Biochemist: The target is a JAB domain-containing protein, with this sequence: MTSLTKKQDIKMFSSVKIQHEEFSYNIPFSNGIGQELTSSEFTGELLKNLIGNSAQEYVYAFYLDCHLKLIGIAPIALGSSTEALVSNKAIFQHALLCNADNIIIGHNHPTGKLVFSNNDIQTFHRLENAGSILGIRVLDFFVVSDTSYRCIREDQQI

The starting minibinder is: SNVELSQSILDEIRYLARETVGGAPKDADPIAQVKRVVLLALQRYDEPVDDDIFDAIMLEARRQVEIARREAGQ

This is the structural model for those sequences.
């Protein structure tokens, strides 16, 4: 456990606590921490490397500061059900603890299909609305596979 | 969903909002104040928090911060 002697250390401690409590799934959390996630390609590649090869369906949240710097990564949902309810509490409680200003959501399809379900689209909008109450922007929602990514903000059909 | 919070937590959120707004500079960020009230309310809530309760806490915190800011002339 790192020492908590400064305000930045407190922010880091919050991110470590989230990772520590949520990391029973053995997914690496060091990928991209401290990087600015200003491009869909960079963000998609990080998510692809994190969950793109998984046989299980995961939903992950990337927590960003006001400069779009990645400050935390947390698993939000796990299971074979694509209709699994993504919890507002899980998403935004973590954001509050790590003092995130922005969130990006990522989801993998083990089949390799890069298609947003109606549930994915409705979840994105629900999270946007909930985030607006807290002034936390939900910037995008990615679907990834082992080879590629797709995100709602760049999707012309959404 | 439209879960109703107990009077106890409603009173706590009202108190936290006034404390947060009253202890802040006049130009403090209202969003930061809402986030602080939600975080503190969650820490003081002594039952399991499901999504409906979480959403209700967020909405009430926003409402009470808005009221407290108007009362403080912010």

Structural biologist: All the structures and binding effects here are computed rather than measured, so they may be mistaken.

Biochemist: The first round is D51N. Asp51, in binder helix 3, touches and hydrogen-bonds to target Ser87. What does the swap do?

Structural biologist: It is predicted to stabilize the complex, and this variant becomes the reference, the design that subsequent swaps build on and are compared with. Asn51 rests against target Asn88 and hydrogen-bonds to its backbone, so a neutral amide may suit this spot better than a carboxylate. Binder Leu39 also gains contact with target Leu96, and binder Leu42 with target Lys89 and Gln93, while binder Ile31 and Arg62 leave target Gly135 and Ile133, respectively.

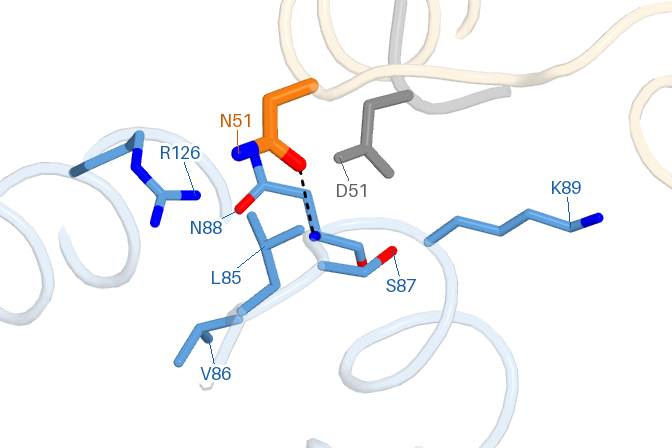
D51N, with the old side chain in gray, the new one in orange, and target residues including Ser87 and Asn88 in blue. These views use one predicted model apiece and draw its polar contacts as dashes; only those that persist from model to model count as bonds in the text.

Biochemist: What about K35W with M58F? Lys35, in binder helix 2, lies against target Leu96 and Ile136, and Met58, in helix 3, against target Ala130, Ile133 and Leu134.

Structural biologist: Predicted binding is much weaker. No reliable placement of the binder emerges. The rings may be too bulky, or the lost charge may matter, but the two swaps can't be separated here.

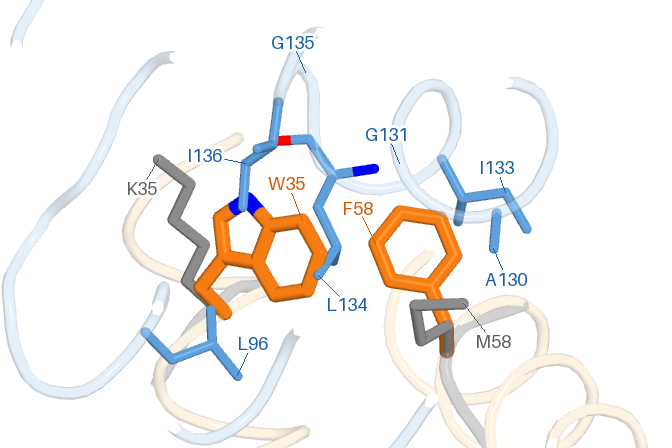
K35W and M58F laid onto the reference pose, near target Leu96, Ile133 and Leu134.

Biochemist: Binder Val38, in helix 2, touches target Leu96. How does V38Y fare?

Structural biologist: The calculation strongly disfavors it. The binder shifts, and Tyr38 finds no consistent partner. A large ring probably doesn't fit where the compact valine sits.

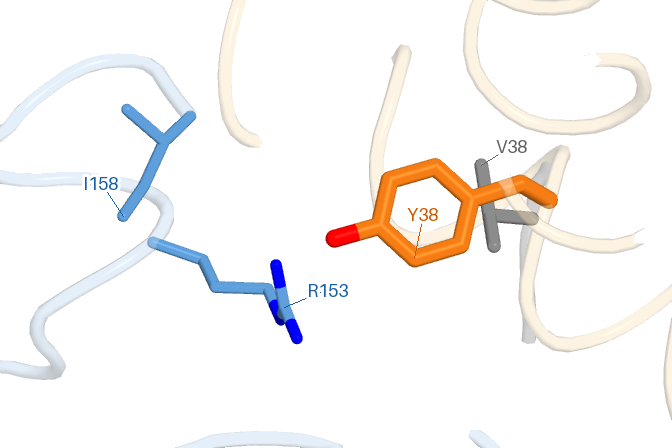
V38Y, with the old binder laid onto the new pose and target Arg153 and Ile158 drawn.

Biochemist: And K35L alone, replacing the lysine beside target Leu96 and Ile136?

Structural biologist: That variant is predicted to bind far more weakly, and its position on the target is uncertain. Although those neighbors are hydrophobic, lysine's reach or positive charge seems to supply something leucine lacks.

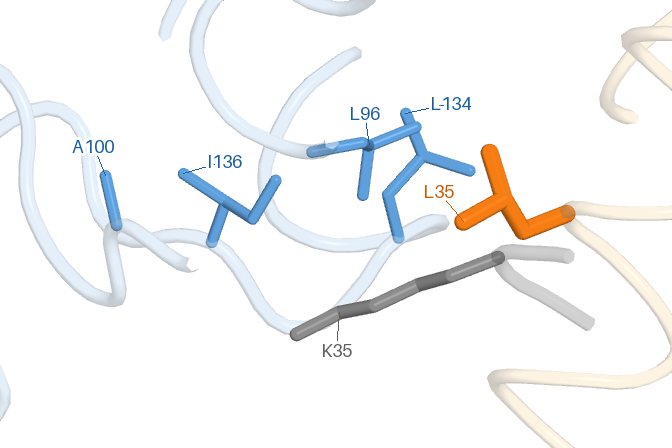
K35L with target Leu96, Ala100, Leu134 and Ile136.

Biochemist: Suppose K35L comes with I31M. Binder Ile31, also in helix 2, only grazes target Leu134.

Structural biologist: The pair is predicted to destabilize the complex greatly. There is again no dependable pose to interpret, and methionine apparently can't make up for losing the lysine.

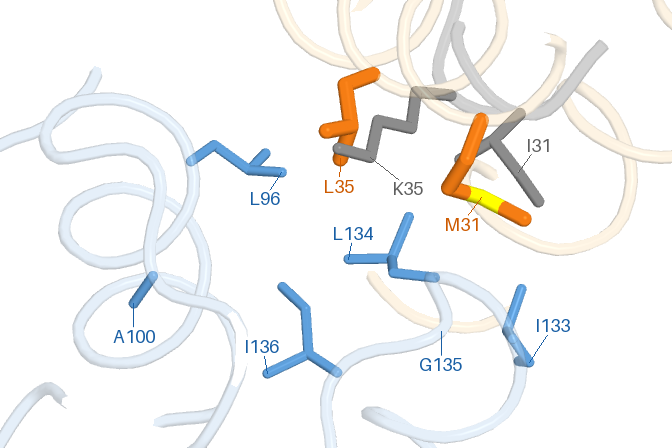
I31M and K35L with target Leu96, Leu134, Gly135 and Ile136.

Biochemist: Phe54, in binder helix 3, nestles against target Asn88, Lys89 and Phe92. What happens with F54Y?

Structural biologist: Predicted binding is weaker. The binder adopts a different pose, with Tyr54 against target Arg137. Tyrosine adds only a hydroxyl, so the original site may accommodate that polar tip poorly.

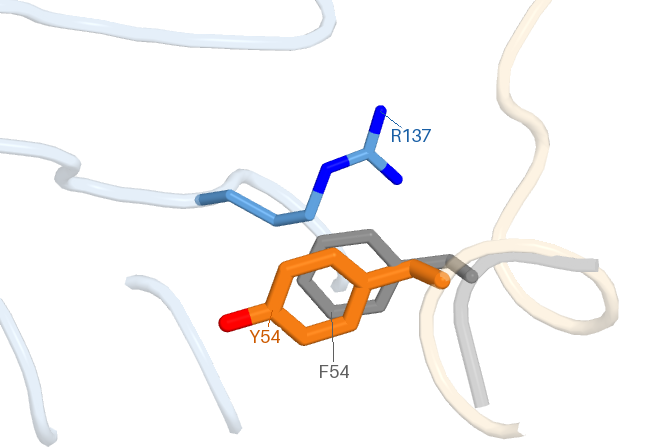
F54Y beside target Arg137, with the old binder laid onto the new pose.

Biochemist: How about F54R at that same site?

Structural biologist: It is heavily disfavored by the calculation, which settles on no convincing arrangement. A flexible, charged chain is probably a poor substitute for an aromatic ring against target Phe92.

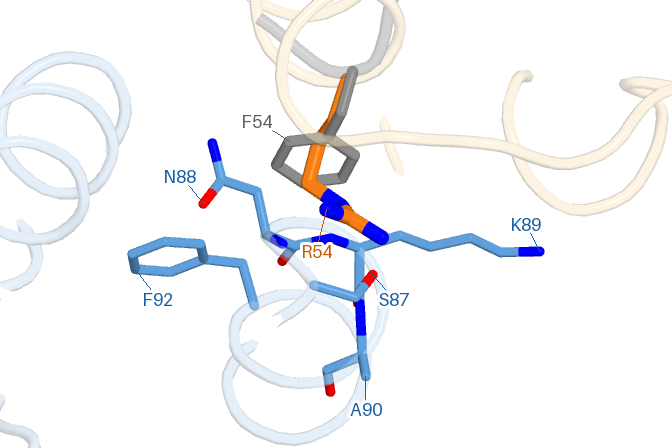
F54R laid onto the reference pose, near target Asn88, Lys89 and Phe92.

Biochemist: And F54N, putting an amide in place of that ring?

Structural biologist: Predicted binding is far weaker, with no trustworthy pose. Asparagine is small and polar, so it likely leaves the ring's space unfilled.

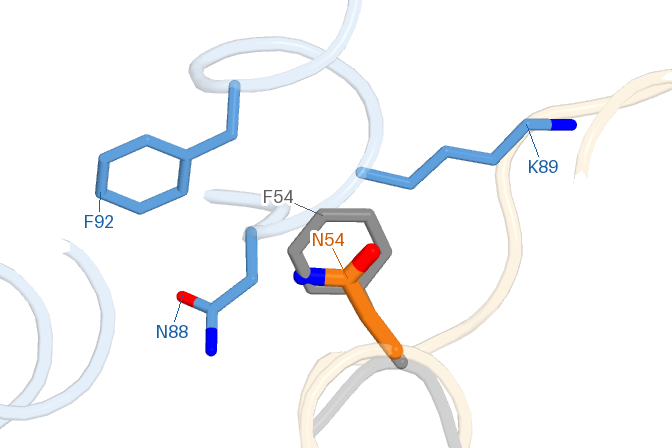
F54N laid onto the reference pose, beside target Asn88, Lys89 and Phe92.

Biochemist: Val34, in binder helix 2, just brushes target Leu134. What does V34L do?

Structural biologist: This variant is predicted to bind more tightly and becomes the reference, with Asn51 retained. Leu34 lies against both Ile133 and Leu134 of the target, suggesting that the extra carbon lets it reach this hydrophobic patch. The gain comes despite binder Leu42 losing target Lys89 and Gln93, and binder Leu59 losing target Ile133.

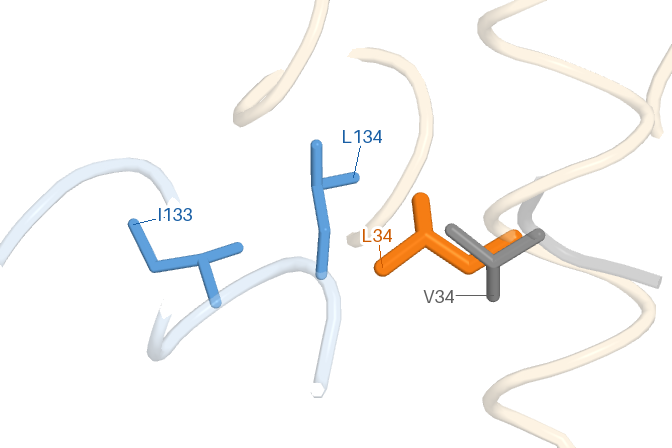
V34L with target Ile133 and Leu134.

Biochemist: The next round pairs Y45I with M58L. Tyr45, in a binder loop, has no persistent target contact, while Met58 meets target Ala130, Ile133 and Leu134.

Structural biologist: The calculation favors the pair, and both join the reference. Ile45 also lacks a steady partner, and Leu58 keeps methionine's neighbors. Binder Leu42 regains target Lys89 and Gln93, binder Asp52 forms a salt bridge with target Arg126, and binder Asp55 loses its hydrogen bond to target Asn88. Leucine may fill the same space with less flexibility to give up, but either swap could be responsible.

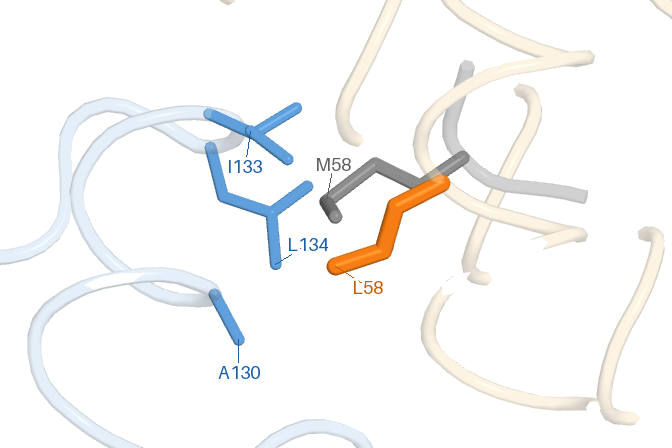
M58L with target Ala130, Ile133 and Leu134.

Biochemist: What about V38Y with D55Q? Val38 now touches target Leu96 and Leu134, and Asp55, in binder helix 3, has a salt bridge with target Arg126.

Structural biologist: Together they are predicted to destabilize the complex severely. Tyr38 keeps only Leu134, and Gln55 merely skims target Asn129, Ala130 and Ile133. Binder Asp52 also loses its salt bridge to Arg126. Crowding at position 38 would fit the earlier V38Y result, though the lost charge pairing may contribute.

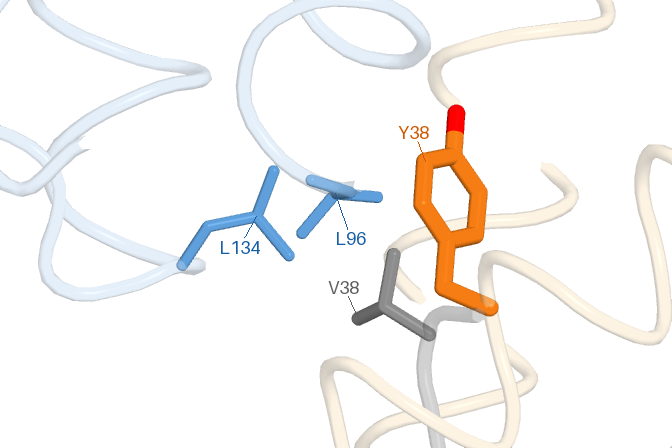
V38Y with target Leu96 and Leu134.

Biochemist: Then K35M with N51E? Lys35 still meets target Leu96 and Ile136. Asn51 touches target Asn88 and hydrogen-bonds to the target backbone at Val86 and Asn88.

Structural biologist: Predicted binding is much weaker. Yet Met35 keeps lysine's partners, and Glu51, though it loses the Val86 bond, touches target Ser87 and hydrogen-bonds with target Asn88 and Arg126. The contacts don't explain so large a drop. Removing a positive charge while adding a negative one might.

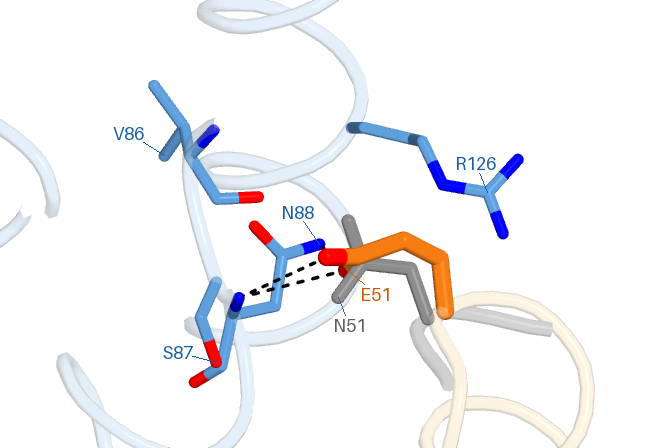
N51E near target Val86, Ser87, Asn88 and Arg126, with the old binder laid onto the new pose.

Biochemist: What does K35Y alone do beside target Leu96 and Ile136?

Structural biologist: It is predicted to bind far more weakly. Tyr35 keeps both contacts and even adds a hydrogen bond to the backbone of target Ala100, so the contacts offer no explanation. As with leucine, the missing positive charge is a plausible cause.

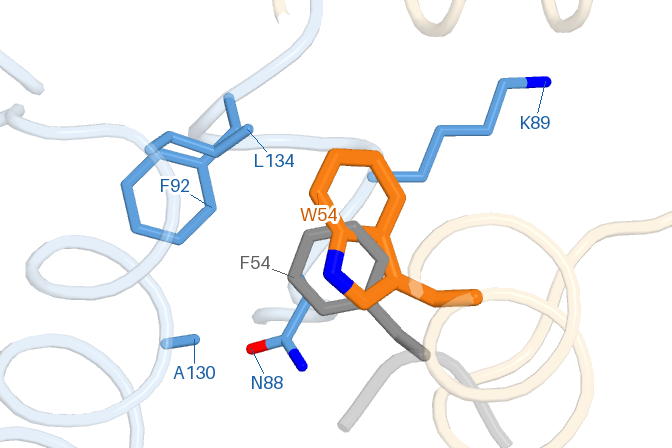
F54W with target Asn88, Lys89, Phe92 and Leu134.

Biochemist: That skips ahead of the round pairing F54W with R62I, which comes just before K35Y. Phe54 sits against target Asn88, Lys89 and Phe92, and Arg62, in binder helix 3, now touches target Ile133. How does that pair fare?

Structural biologist: The calculation disfavors it. Trp54 keeps those neighbors and adds target Leu134, but Ile62 hardly reaches Ile133. The binder shifts, and its Leu34, Lys35 and Val38 lose target Ile133, Ile136 and Leu134, respectively. That loosening of helix 2 may be the cost, though this round can't assign it to either swap. K35Y therefore starts from an unchanged reference.

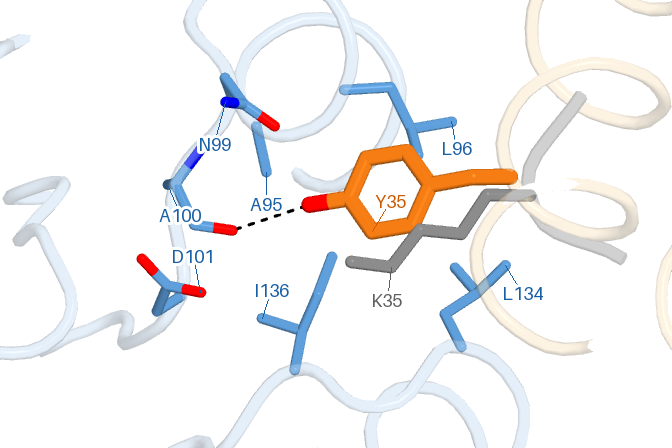
K35Y with target Leu96, Ala100, Asp101 and Ile136.

Biochemist: Next is K35L with L39W. Lys35 has its usual partners, and Leu39, in binder helix 2, touches target Leu96 and Leu97.

Structural biologist: The calculation strongly disfavors this pair. Leu35 meets target Leu96 and Leu134, and Trp39 adds target Gln93, but binder Leu34 loses Leu134 and binder Val38 loses Leu96. K35L is already costly alone in an earlier reference, so this says little about tryptophan.

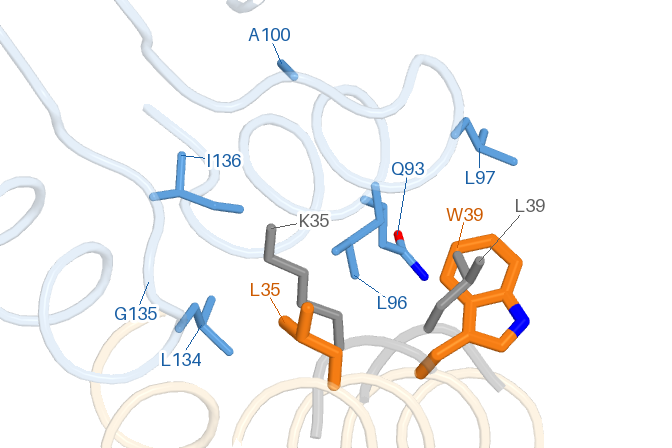
K35L and L39W with target Gln93, Leu96, Leu97 and Leu134.

Biochemist: And F54W by itself, at the site formed by target Asn88, Lys89 and Phe92?

Structural biologist: Predicted binding is about the same, so the reference keeps Phe54. Trp54 holds those contacts, and both it and binder Lys35 reach target Leu134. The site seems to tolerate a larger aromatic, which points to R62I, alone or in combination, as the liability in the earlier pair.

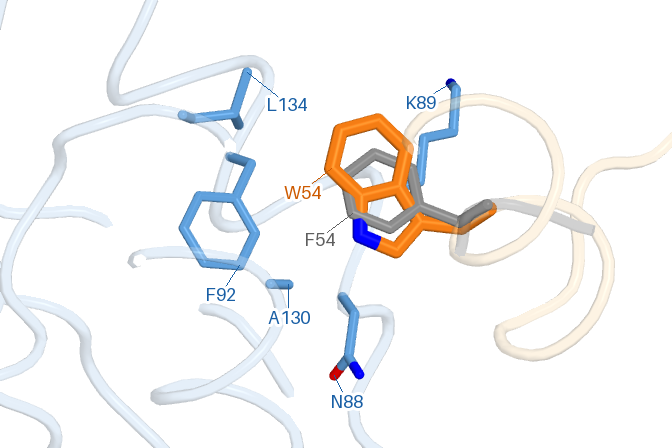
F54W among target Asn88, Lys89, Phe92, Ala130 and Leu134.

Biochemist: What about K35R with L59K? Lys35 lies along target Leu96 and Ile136, and Leu59, in binder helix 3, currently touches target Ile133.

Structural biologist: The predicted stability is essentially unchanged, and neither swap is kept. Arg35 retains Leu96, forms a salt bridge with target Asp101, and hydrogen-bonds to the target backbone at Leu134 and Gly135. Lys59 only grazes Ile133, and binder Leu34 loses Leu134. This fits a preference for positive charge at position 35, although a gain from one swap could mask a loss from the other.

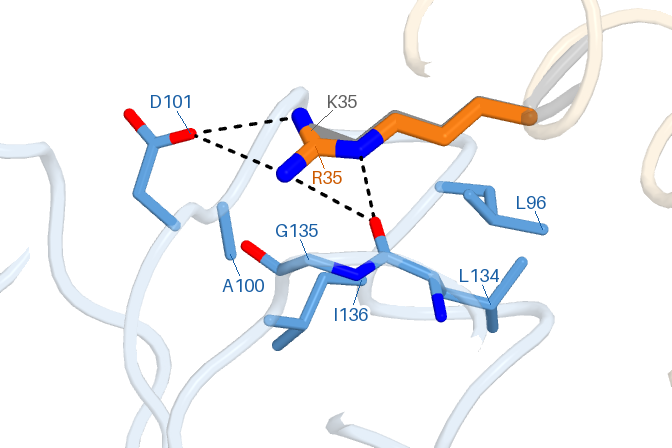
K35R with target Leu96, Asp101, Leu134 and Gly135.

Biochemist: How do N51K and R62I fare together? Asn51 bonds to the target backbone at Val86 and Asn88, and Arg62 leans on target Ile133.

Structural biologist: That variant is predicted to bind much more weakly. Lys51 gives up those hydrogen bonds and lies against target Arg126, a like charge. Ile62 still touches Ile133, but binder Leu59 loses it, and binder Lys35 loses target Ile136. The missing backbone bonds probably matter, though R62I may share the blame.

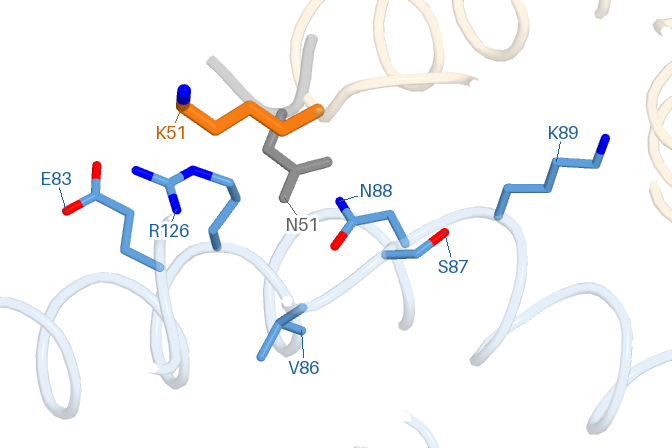
N51K with target Val86, Asn88 and Arg126.

Biochemist: Gln43, in binder helix 2, makes only glancing contact with target Gln93 and Leu97. What does Q43E do?

Structural biologist: Predicted binding hardly changes, and the reference stays. Glu43 skims the same residues, probably too far out on the rim for its charge to matter.

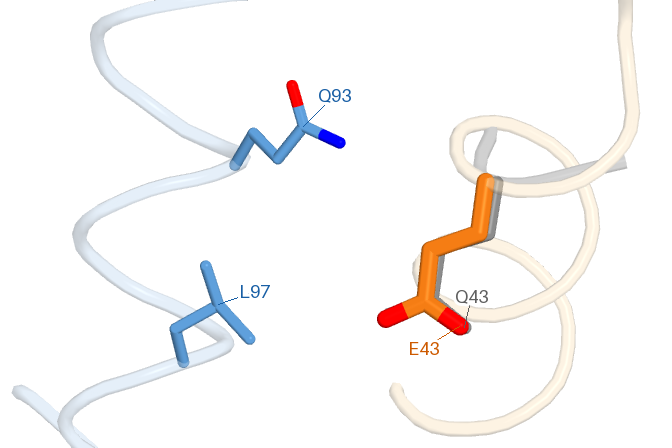
Q43E with target Gln93 and Leu97.

Biochemist: Which design ranks best overall?

Structural biologist: The one carrying D51N, V34L, Y45I and M58L. It is predicted to bind far more tightly than the starting design, and its interface is modelled with confidence. Its sequence is: SNVELSQSILDEIRYLARETVGGAPKDADPIAQLKRVVLLALQRIDEPVDNDIFDAILLEARRQVEIARREAGQ

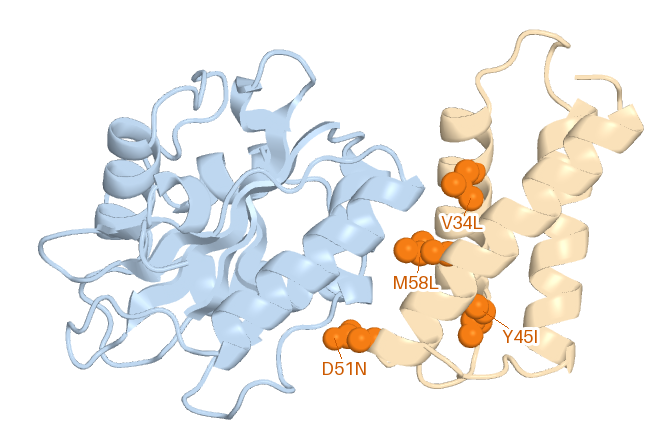
The whole final complex, with the target in pale blue, the binder in pale orange, and side chains that differ from the start as orange spheres.

Biochemist: So what does this target want from a binder?

Structural biologist: The predictions favor medium-sized or compact aliphatic side chains over the target's hydrophobic surface of Leu96, Leu97, Ile133 and Leu134. Binder Leu34, Val38, Leu39 and Leu58 supply them, with Leu59 and Arg62 also covering target Ile133. Binder position 54 does best with phenylalanine or tryptophan against target Phe92.

Around that core, they favor a long, positive side chain at binder position 35, a neutral asparagine at 51 to bond with the target backbone, and probably acidic residues at 52 and 55 facing target Arg126. They disfavor leucine or tyrosine at 35, tyrosine at 38, and tyrosine, arginine or asparagine at 54. A charge at 51 and isoleucine at 62 also look worth avoiding, though that evidence comes partly or wholly from paired swaps.